Q: The target is a CHRD domain-containing protein from Erythrobacteraceae: MRQFQNLARTSLVAASALALSACASYSANDPLDFGTRLAADLDGANEVPKLGDPDGSGDFLAALNAEGRMCYEMEARGTDLITAAHIHEGAAGVAGGVAAPLITPQLGQRANACTEIDAGLAQRILDNPGGFYVNLHNADYPAGAIRGQLRIVE

The starting minibinder is: QLEYRMKQLSDITPEEYAKMSPEQQKEFIAKRKAFVREFLEENRGKYDAETQTKFVAWAFAAGQDFAAQ

Here is the predicted structure of the unmutated complex.
Amino acid sequence: MRQFQNLARTSLVAASALALSACASYSANDPLDFGTRLAADLDGANEVPKLGDPDGSGDFLAALNAEGRMCYEMEARGTDLITAAHIHEGAAGVAGGVAAPLITPQLGQRANACTEIDAGLAQRILDNPGGFYVNLHNADYPAGAIRGQLRIVE
Amino acid sequence: QLEYRMKQLSDITPEEYAKMSPEQQKEFIAKRKAFVREFLEENRGKYDAETQTKFVAWAFAAGQDFAAQ
């Protein structure tokens, strides 16, 4: 009959392998294997009041507990050199104040660190992650090149 | 080796930067970007993110707060 059946069989095998890979969790040595997991998808279109870098994107992943221990990693892509990185308090579409400083990722490298933040801040983030965002600044976009709201991803 | 590279970058004050024309400021920032990019490219994998953060912050901000973030 038609050769489409061979393509379907190949696709089924690939789907099975991807499903097994998708079920893989972090290893026992994962520095983000504690507390609550947070993520943000960074994009220039999310910056306010002025748009950020239209070529810029990135990601932020963290583990945060109620005591204020935070370990995180992030990456910036398609941006010029990053000069500062922060967590800000502000809902989507709001430019808010700095809540915590972060290390900067550079040249497509994933940056990682662990830090202590104020426990009151940690509890506010955990209670309302969407009321906080991560952004990265550079010389071209001093108010922010790329931005994303925090969300829990447990 | 990082300390040696930092000494090669000239220091100017925020006042000196503010007196530059817009064209001079753009050229100054472009030279800073090129210097920092070249160093980070040449030294991929040699410095952790915390050290890179301090180096870049030094290059653009402290004592040289030309594009105040």
């Amino acid at each position: 009959m038609r050769q489409f059946q061979n393509l379907a069989r190949t696709s089924l095998v690939a789907a099975s392998a991807l499903a097994l890979s998708a079920c893989a969790s972090y290893s026992a040595n994962d520095p983000l294997d504690f507390g609550t997991r947070l993520a943000a998808d960074l994009d220039g279109a999310n910056e306010v009041p002025k748009l950020g870098d239209p070529d810029g994107s990135g990601d932020f992943l963290a583990a945060l507990n109620a005591e204020g221990r935070m370990c995180y990693e992030m990456e910036a892509r398609g941006t010029d050199l990053i000069t500062a990185a922060h967590i800000h308090e502000g809902a989507a579409g709001v430019a808010g104040g700095v809540a915590a400083p972060l290390i900067t990722p550079q040249l497509g490298q994933r940056a990682n660190a662990c830090t202590e933040i104020d426990a009151g801040l940690a509890q506010r983030i955990l209670d309302n992650p969407g009321g906080f965002y991560v952004n990265l600044h550079n010389a071209d976009y001093p108010a922010g090149a790329i931005r994303g709201q925090l969300r829990i991803v447990e | 080796q990082l300390e040696y590279r930092m000494k090669q970058l000239s220091d100017i004050t925020p006042e000196e930067y503010a007196k530059m024309s817009p064209e001079q400021q753009k050229e100054f920032i472009a030279k800073r970007k090129a210097f920092v990019r070249e160093f980070l490219e040449e030294n991929r994998g040699k410095y952790d993110a915390e050290t890179q953060t301090k180096f870049v912050a030094w290059a653009f901000a402290a004592g040289q707060d030309f594009a105040a973030q």

A: All structures and outcomes here are computed, with none measured by experiment.

Q: How would binding shift if the binder took on leucine 40 to arginine?

A: It would likely weaken sharply. Leu40, in the binder's third helix, rests against the target's Gln106 and Leu107. With arginine, no reliable bound arrangement emerges, perhaps because a long, charged side chain suits that nonpolar contact poorly.

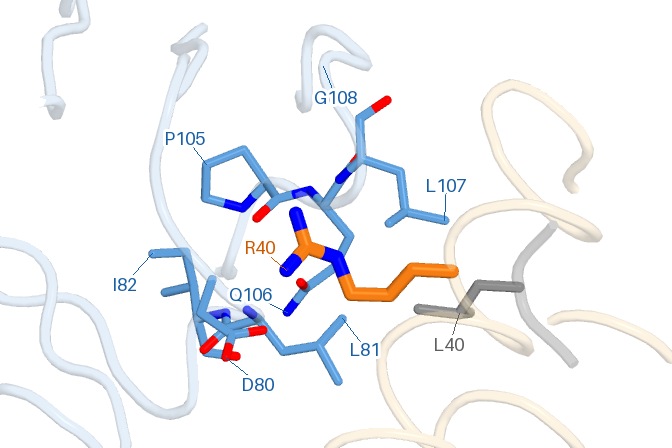
Leucine 40 to arginine on the earlier pose, with the old side chain gray, the new one orange and target residues, including Gln106 and Leu107, blue. The close-ups each come from a single predicted structure, whose polar contacts are dashed; the text counts only contacts that most of the models share.

Q: Is the variant with arginine 37 to tryptophan and arginine 44 to lysine a stronger binder?

A: No, it's predicted to be far weaker. Arg37 forms a salt bridge with the target's Asp80, while Arg44, in a loop, hydrogen-bonds to the backbone of target Leu107. Tryptophan has no charge and lysine offers different bonding geometry, so either could matter, but the variant's placement is too uncertain to tell.

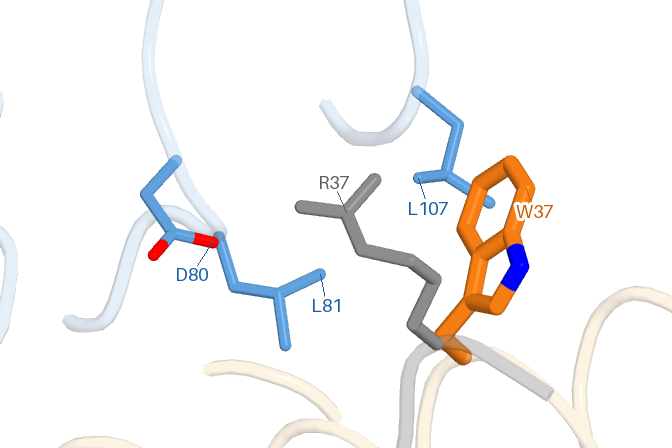
Arginine 37 to tryptophan on the earlier pose, near target Asp80, Leu81 and Leu107.

Q: How does leucine 40 to phenylalanine with glycine 45 to proline stack up against the running best?

A: Far behind on predicted binding, with no dependable pose. A ring may be too bulky for Leu40's place beside target Leu107. Alternatively, proline may distort the loop where Gly45 grazes target Gln109.

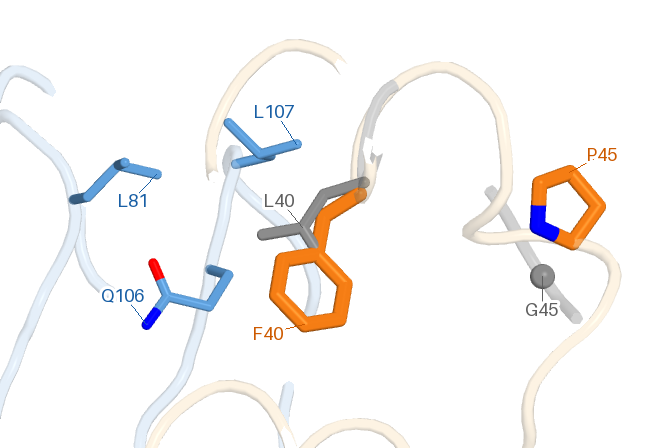
Leucine 40 to phenylalanine and glycine 45 to proline on the earlier pose, with target Leu81, Gln106 and Leu107.

Q: Any binding benefit from alanine 49 to glutamine?

A: Yes, a predicted benefit, and this becomes the running best. Ala49, in the fourth helix, touches the target's Ile103 and Ala111. Glutamine keeps the Ala111 contact and hydrogen-bonds to the backbone of target Arg110 and Asn112, which probably explains the gain, since a methyl group cannot do that. The binder's Glu50 now covers Ile103.

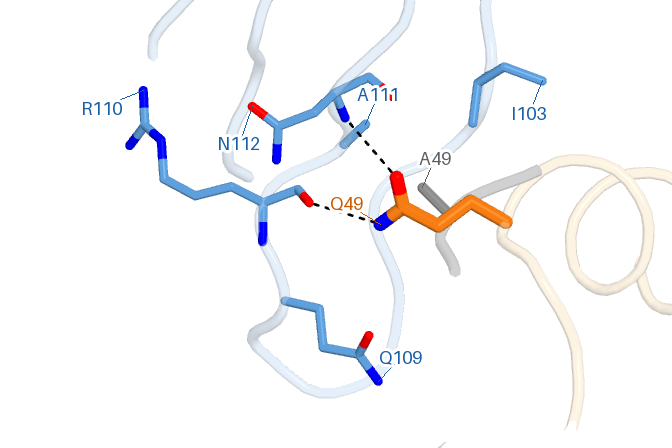
Alanine 49 to glutamine, with target Ile103, Arg110, Ala111 and Asn112.

Q: Is binding gained or reduced with glutamine 1 to asparagine?

A: Neither; predicted binding is about unchanged, so the replacement is left out. The pose shifts and the binder's Arg37 picks up target Leu81, but neither amide at the chain's tip holds the target.

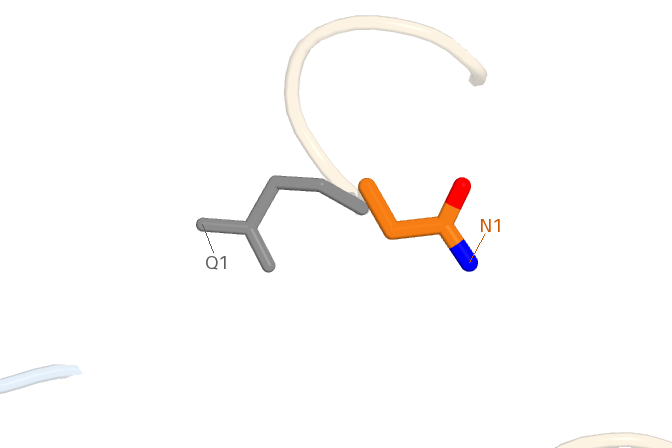
Glutamine 1 to asparagine, with the old binder laid onto the new pose and no target residue nearby.

Q: Will tyrosine 4 to glutamate and glycine 63 to valine let the binder engage the target more strongly?

A: Yes, more strongly in the predictions, and both carry forward. Position 4, in the first helix, has no lasting target contact either way. Val63, in the fourth, gives the target's Ala139 a nonpolar partner that glycine could not. That is the likelier cause, though neither replacement appears alone.

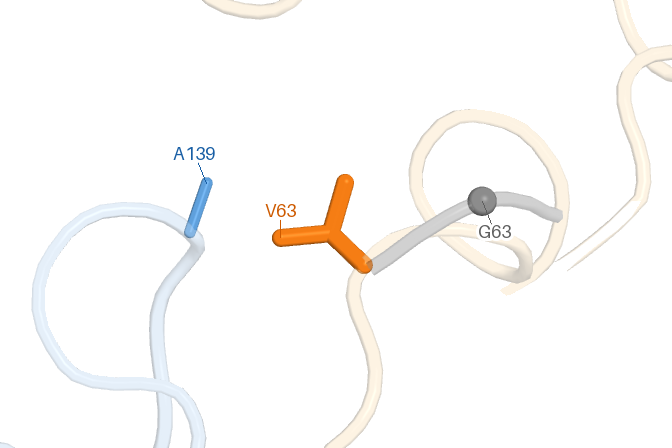
Glycine 63 to valine beside target Ala139, with the old binder laid onto the new pose.

Q: What would glutamate 50 to aspartate and aspartate 65 to lysine do to binding?

A: It would probably not shift, and the running best stands. The shorter acid still reaches target Ile103, while Lys65 gives up Asp65's contact with target Pro142. Gains elsewhere, including the binder's Glu41 and Arg44 meeting target Leu107, may compensate.

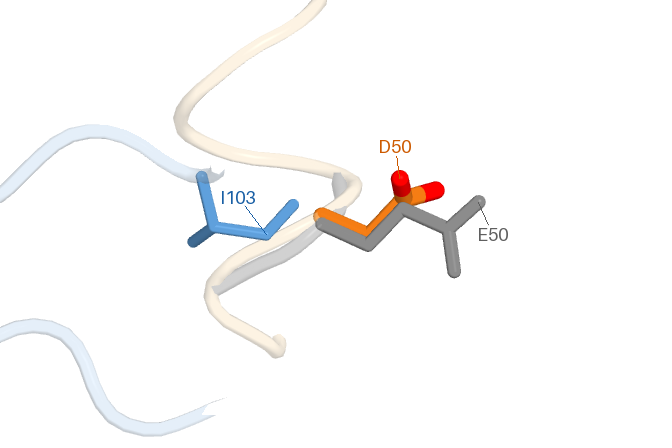
Glutamate 50 to aspartate beside target Ile103.

Q: Does lysine 33 to alanine with aspartate 65 to methionine make a stronger binder?

A: No, a weaker one is predicted. Lys33, in the third helix, lies against target Asp80 and Leu81 and forms salt bridges with Asp80 and Asp140. Alanine merely brushes Leu81. Met65 also lets go of target Pro142, but the previous candidate tolerates that loss, so the missing lysine is the likelier cause.

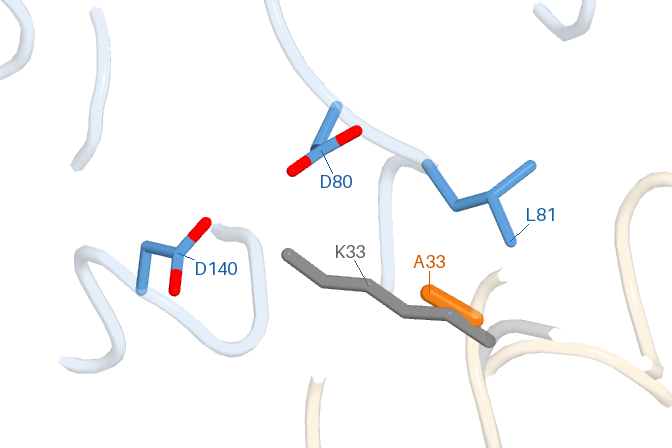
Lysine 33 to alanine, with target Asp80, Leu81 and Asp140.

Q: Where does leucine 40 to lysine stand against the running best?

A: Behind it on predicted binding. Lysine abandons leucine's packing against target Leu107 and only skims Gln106. Together with the arginine result, this suggests that the spot favors a compact hydrophobic side chain over a long, positive one.

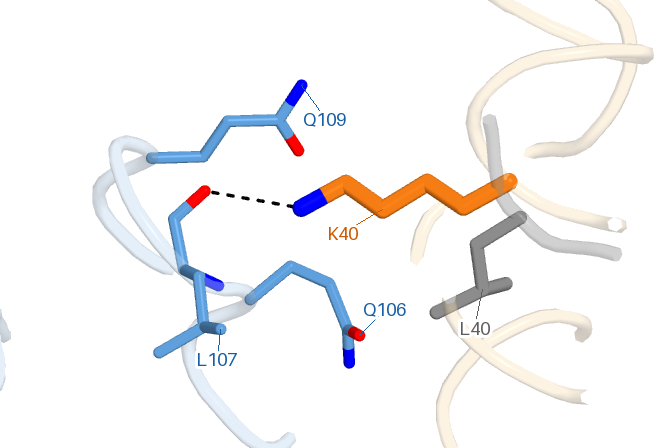
Leucine 40 to lysine, with target Gln106, Leu107 and Gln109.

Q: Is there any benefit from glutamine 49 to alanine with valine 63 to isoleucine?

A: None; the pair is a predicted liability. Ala49 touches target Ala111 but forfeits the backbone hydrogen bonds to Arg110 and Asn112, undoing an earlier gain. Ile63 may add to the cost, since despite its size it makes less contact with target Ala139 than valine does.

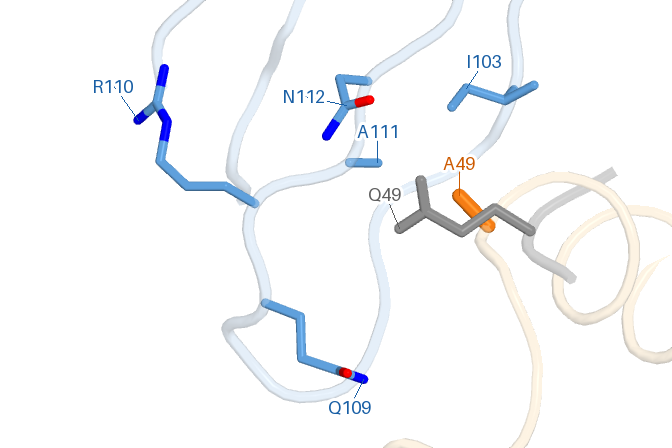
Glutamine 49 to alanine, with target Ile103, Arg110, Ala111 and Asn112.

Q: Is binding gained or reduced with valine 56 to threonine and alanine 57 to tyrosine?

A: Greatly reduced, in the predictions, and no trustworthy pose remains. Both sit in the fourth helix, where Val56 presses on target Thr83 and Ala57 just reaches it. Threonine makes that contact more polar and tyrosine may not fit, but their effects cannot be separated.

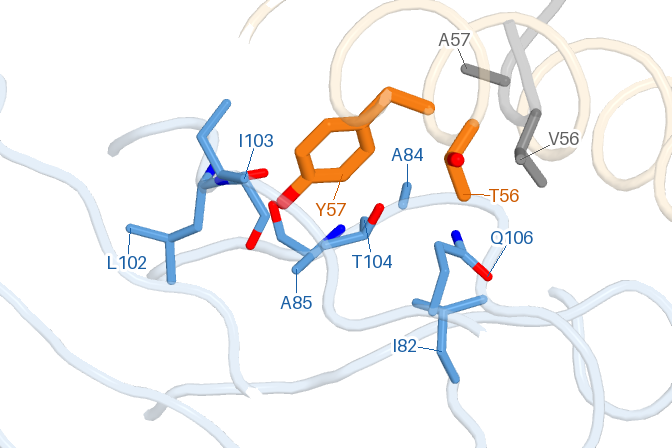
Valine 56 to threonine and alanine 57 to tyrosine on the earlier pose, with target Ile82, Ile103, Thr104 and Gln106.

Q: Will valine 36 to isoleucine and glutamine 52 to leucine give a firmer hold?

A: No, a looser one is expected. Ile36 meets target Leu81 as valine does, while Leu52 loses glutamine's light touch on target Gln106 and Gln109. The pose shifts, costing the binder's Lys33 its packing on Leu81 and Thr53 its packing on target Thr104. Either replacement could be responsible.

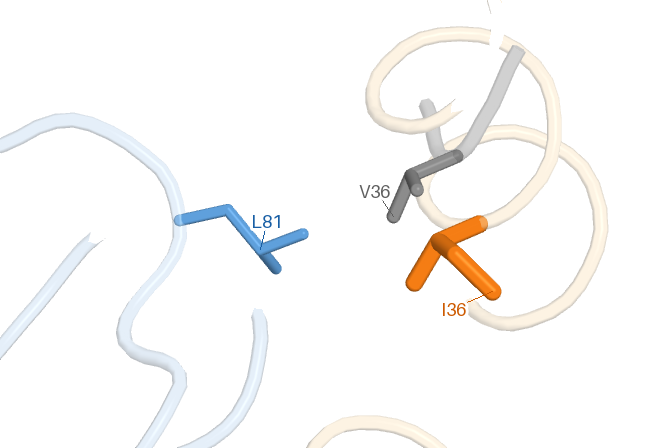
Valine 36 to isoleucine beside target Leu81.

Q: How would binding respond to isoleucine 12 to valine?

A: It would probably stay level, and the replacement isn't kept. This loop position has no stable contact with the target before or after.

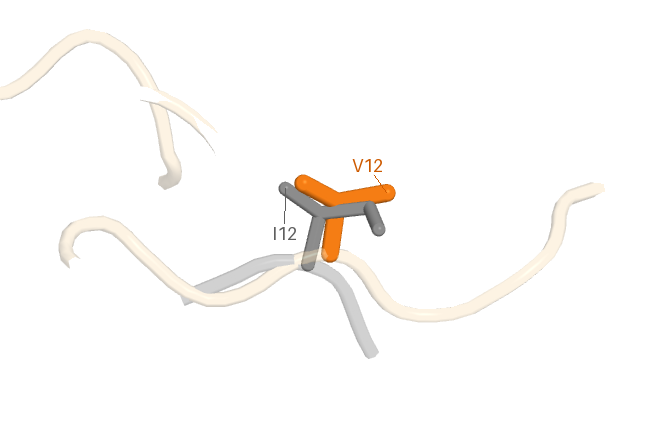
Isoleucine 12 to valine, with no target residue close enough to draw.

Q: Is the variant with serine 10 to proline and glutamine 64 to methionine a stronger binder?

A: Yes, it's predicted to be stronger and becomes the running best. Gln64, in the fourth helix, only grazes target Pro142, whereas flexible, nonpolar methionine settles against Thr83, Asn138 and Pro142. The pose shifts, and the binder's Ala67 reaches Pro142 too. The added packing plausibly helps, though Pro10, in a loop without target contacts, could contribute indirectly.

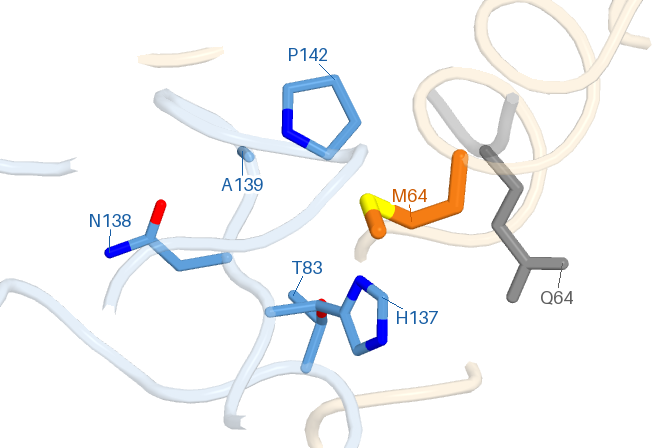
Glutamine 64 to methionine near target Thr83, Asn138 and Pro142, with the old binder laid onto the new pose.

Q: How does lysine 33 to arginine with methionine 64 to glutamate compare with the running best?

A: Far behind on predicted binding. Arg33 preserves lysine's contacts, salt bridges included. Glu64 touches and hydrogen-bonds to target Thr83 but loses Asn138 and Pro142, and the binder's Phe60 comes off target Leu81. Suspicion falls on placing a charge where methionine packs, though this pair can't prove it.

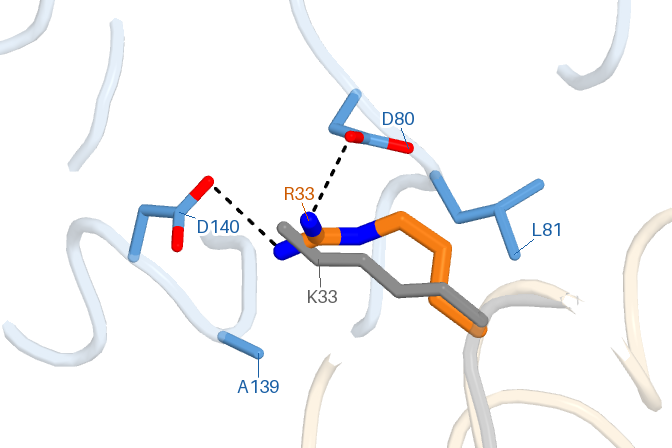
Lysine 33 to arginine, with target Asp80, Leu81 and Asp140.

Q: Any benefit from leucine 2 to proline?

A: None; it's predicted to harm binding. Neither residue holds the target, so contacts at this position don't explain it. Proline may disturb the first helix, and farther away the binder's Arg37 and Arg44 lose target Leu107.

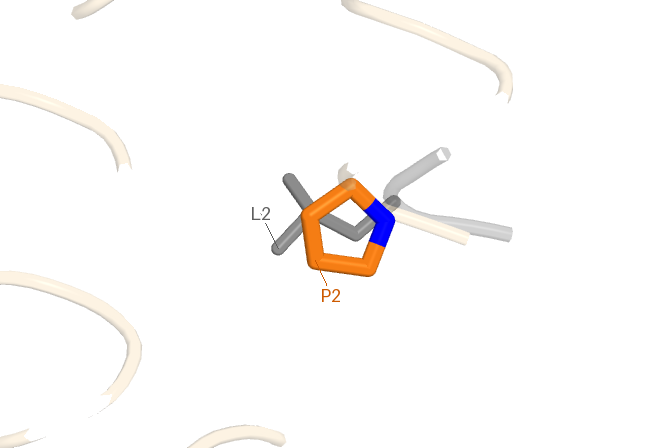
Leucine 2 to proline, with no target residue in drawing range.

Q: Is binding gained or reduced with proline 14 to alanine and tryptophan 58 to glutamate?

A: Neither, by prediction, so the running best stays. These positions, in the second and fourth helices, make no steady target contact. The binder's Met64 slips off target Asn138 at no evident cost.

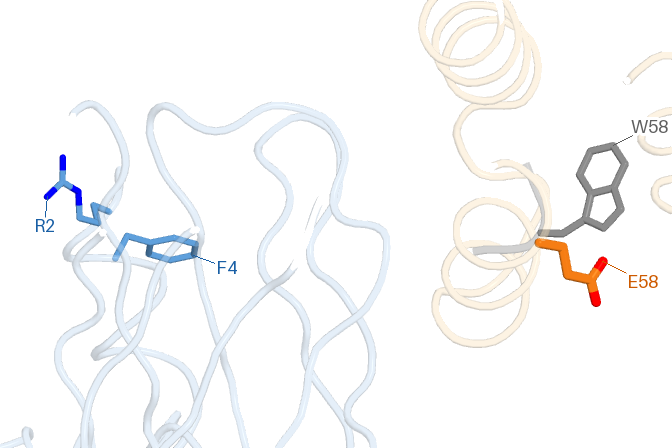
Tryptophan 58 to glutamate, with target Arg2 and Phe4.

Q: Will aspartate 48 to serine with tryptophan 58 to glutamate strengthen engagement?

A: No, it's expected to bind about as strongly, and neither is kept. Loop position 48, like 58, has no persistent target contact before or after, which may be why changing their charge matters little.

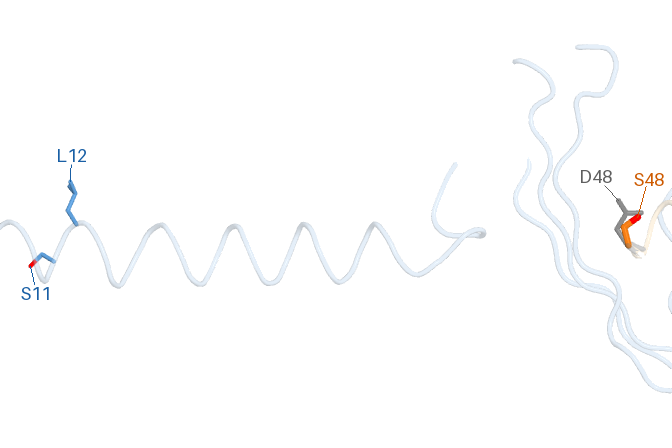
Aspartate 48 to serine, with target Ser11 and Leu12.

Q: How would binding shift with glutamine 52 to asparagine and phenylalanine 60 to leucine?

A: It would likely weaken greatly. Phe60, in the fourth helix, spans target Leu81, Thr83 and Ala139, and the smaller leucine misses Ala139. Asn52 loses glutamine's faint contact with target Gln106 and Gln109. Losing the broad ring seems the larger change, but both candidates altering Gln52 fare worse, so it may matter too.

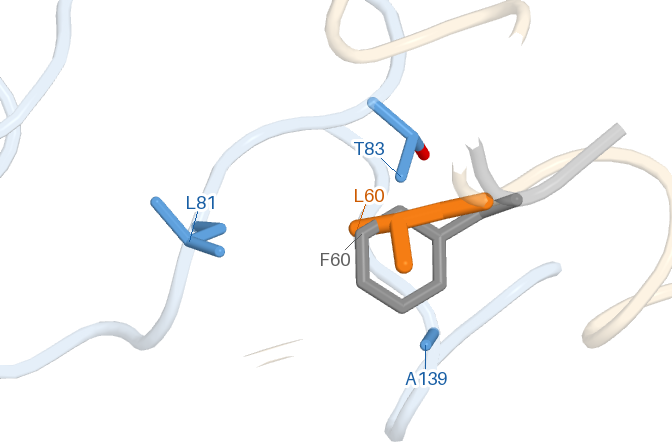
Phenylalanine 60 to leucine, with target Leu81, Thr83 and Ala139.

Q: Which design is best overall?

A: The one combining tyrosine 4 to glutamate, serine 10 to proline, alanine 49 to glutamine, glycine 63 to valine and glutamine 64 to methionine. It is predicted to bind far better than the start, with a confidently modelled interface.

Its sequence is: QLEERMKQLPDITPEEYAKMSPEQQKEFIAKRKAFVREFLEENRGKYDQETQTKFVAWAFAAVMDFAAQ

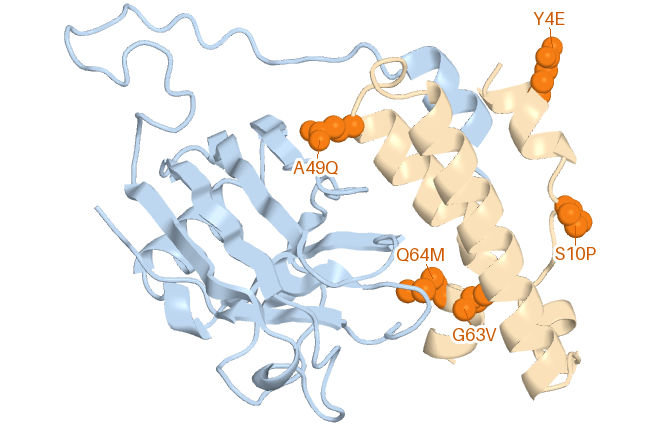
The final complex, with the target pale blue, the binder pale orange and side chains that differ from the start as orange spheres.

Q: What does this target want from a binder?

A: The predictions favor an interface carried by the third and fourth helices. On the third, they favor positive side chains at 33 and 37 facing the target's acidic patch of Asp80 and Asp140, and compact hydrophobic ones at 36 and 40 against target Leu81 and Leu107. The loop's Arg44 adds a hydrogen bond to Leu107's backbone.

On the fourth, they favor glutamine at 49 for the backbone of target Arg110 and Asn112, with Thr53 hydrogen-bonding to target Thr104. Beyond that comes nonpolar packing: Val56, Phe60, Val63 and Met64 against the surface around target Thr83, Ala139 and Pro142.

The clearest things to avoid are positive charge at 40, proline at 2 and trimming 49 to alanine. Paired replacements also caution, less firmly, against removing the charge at 33 or 37, adding bulk at 57, shrinking Phe60 or putting an acid at 64.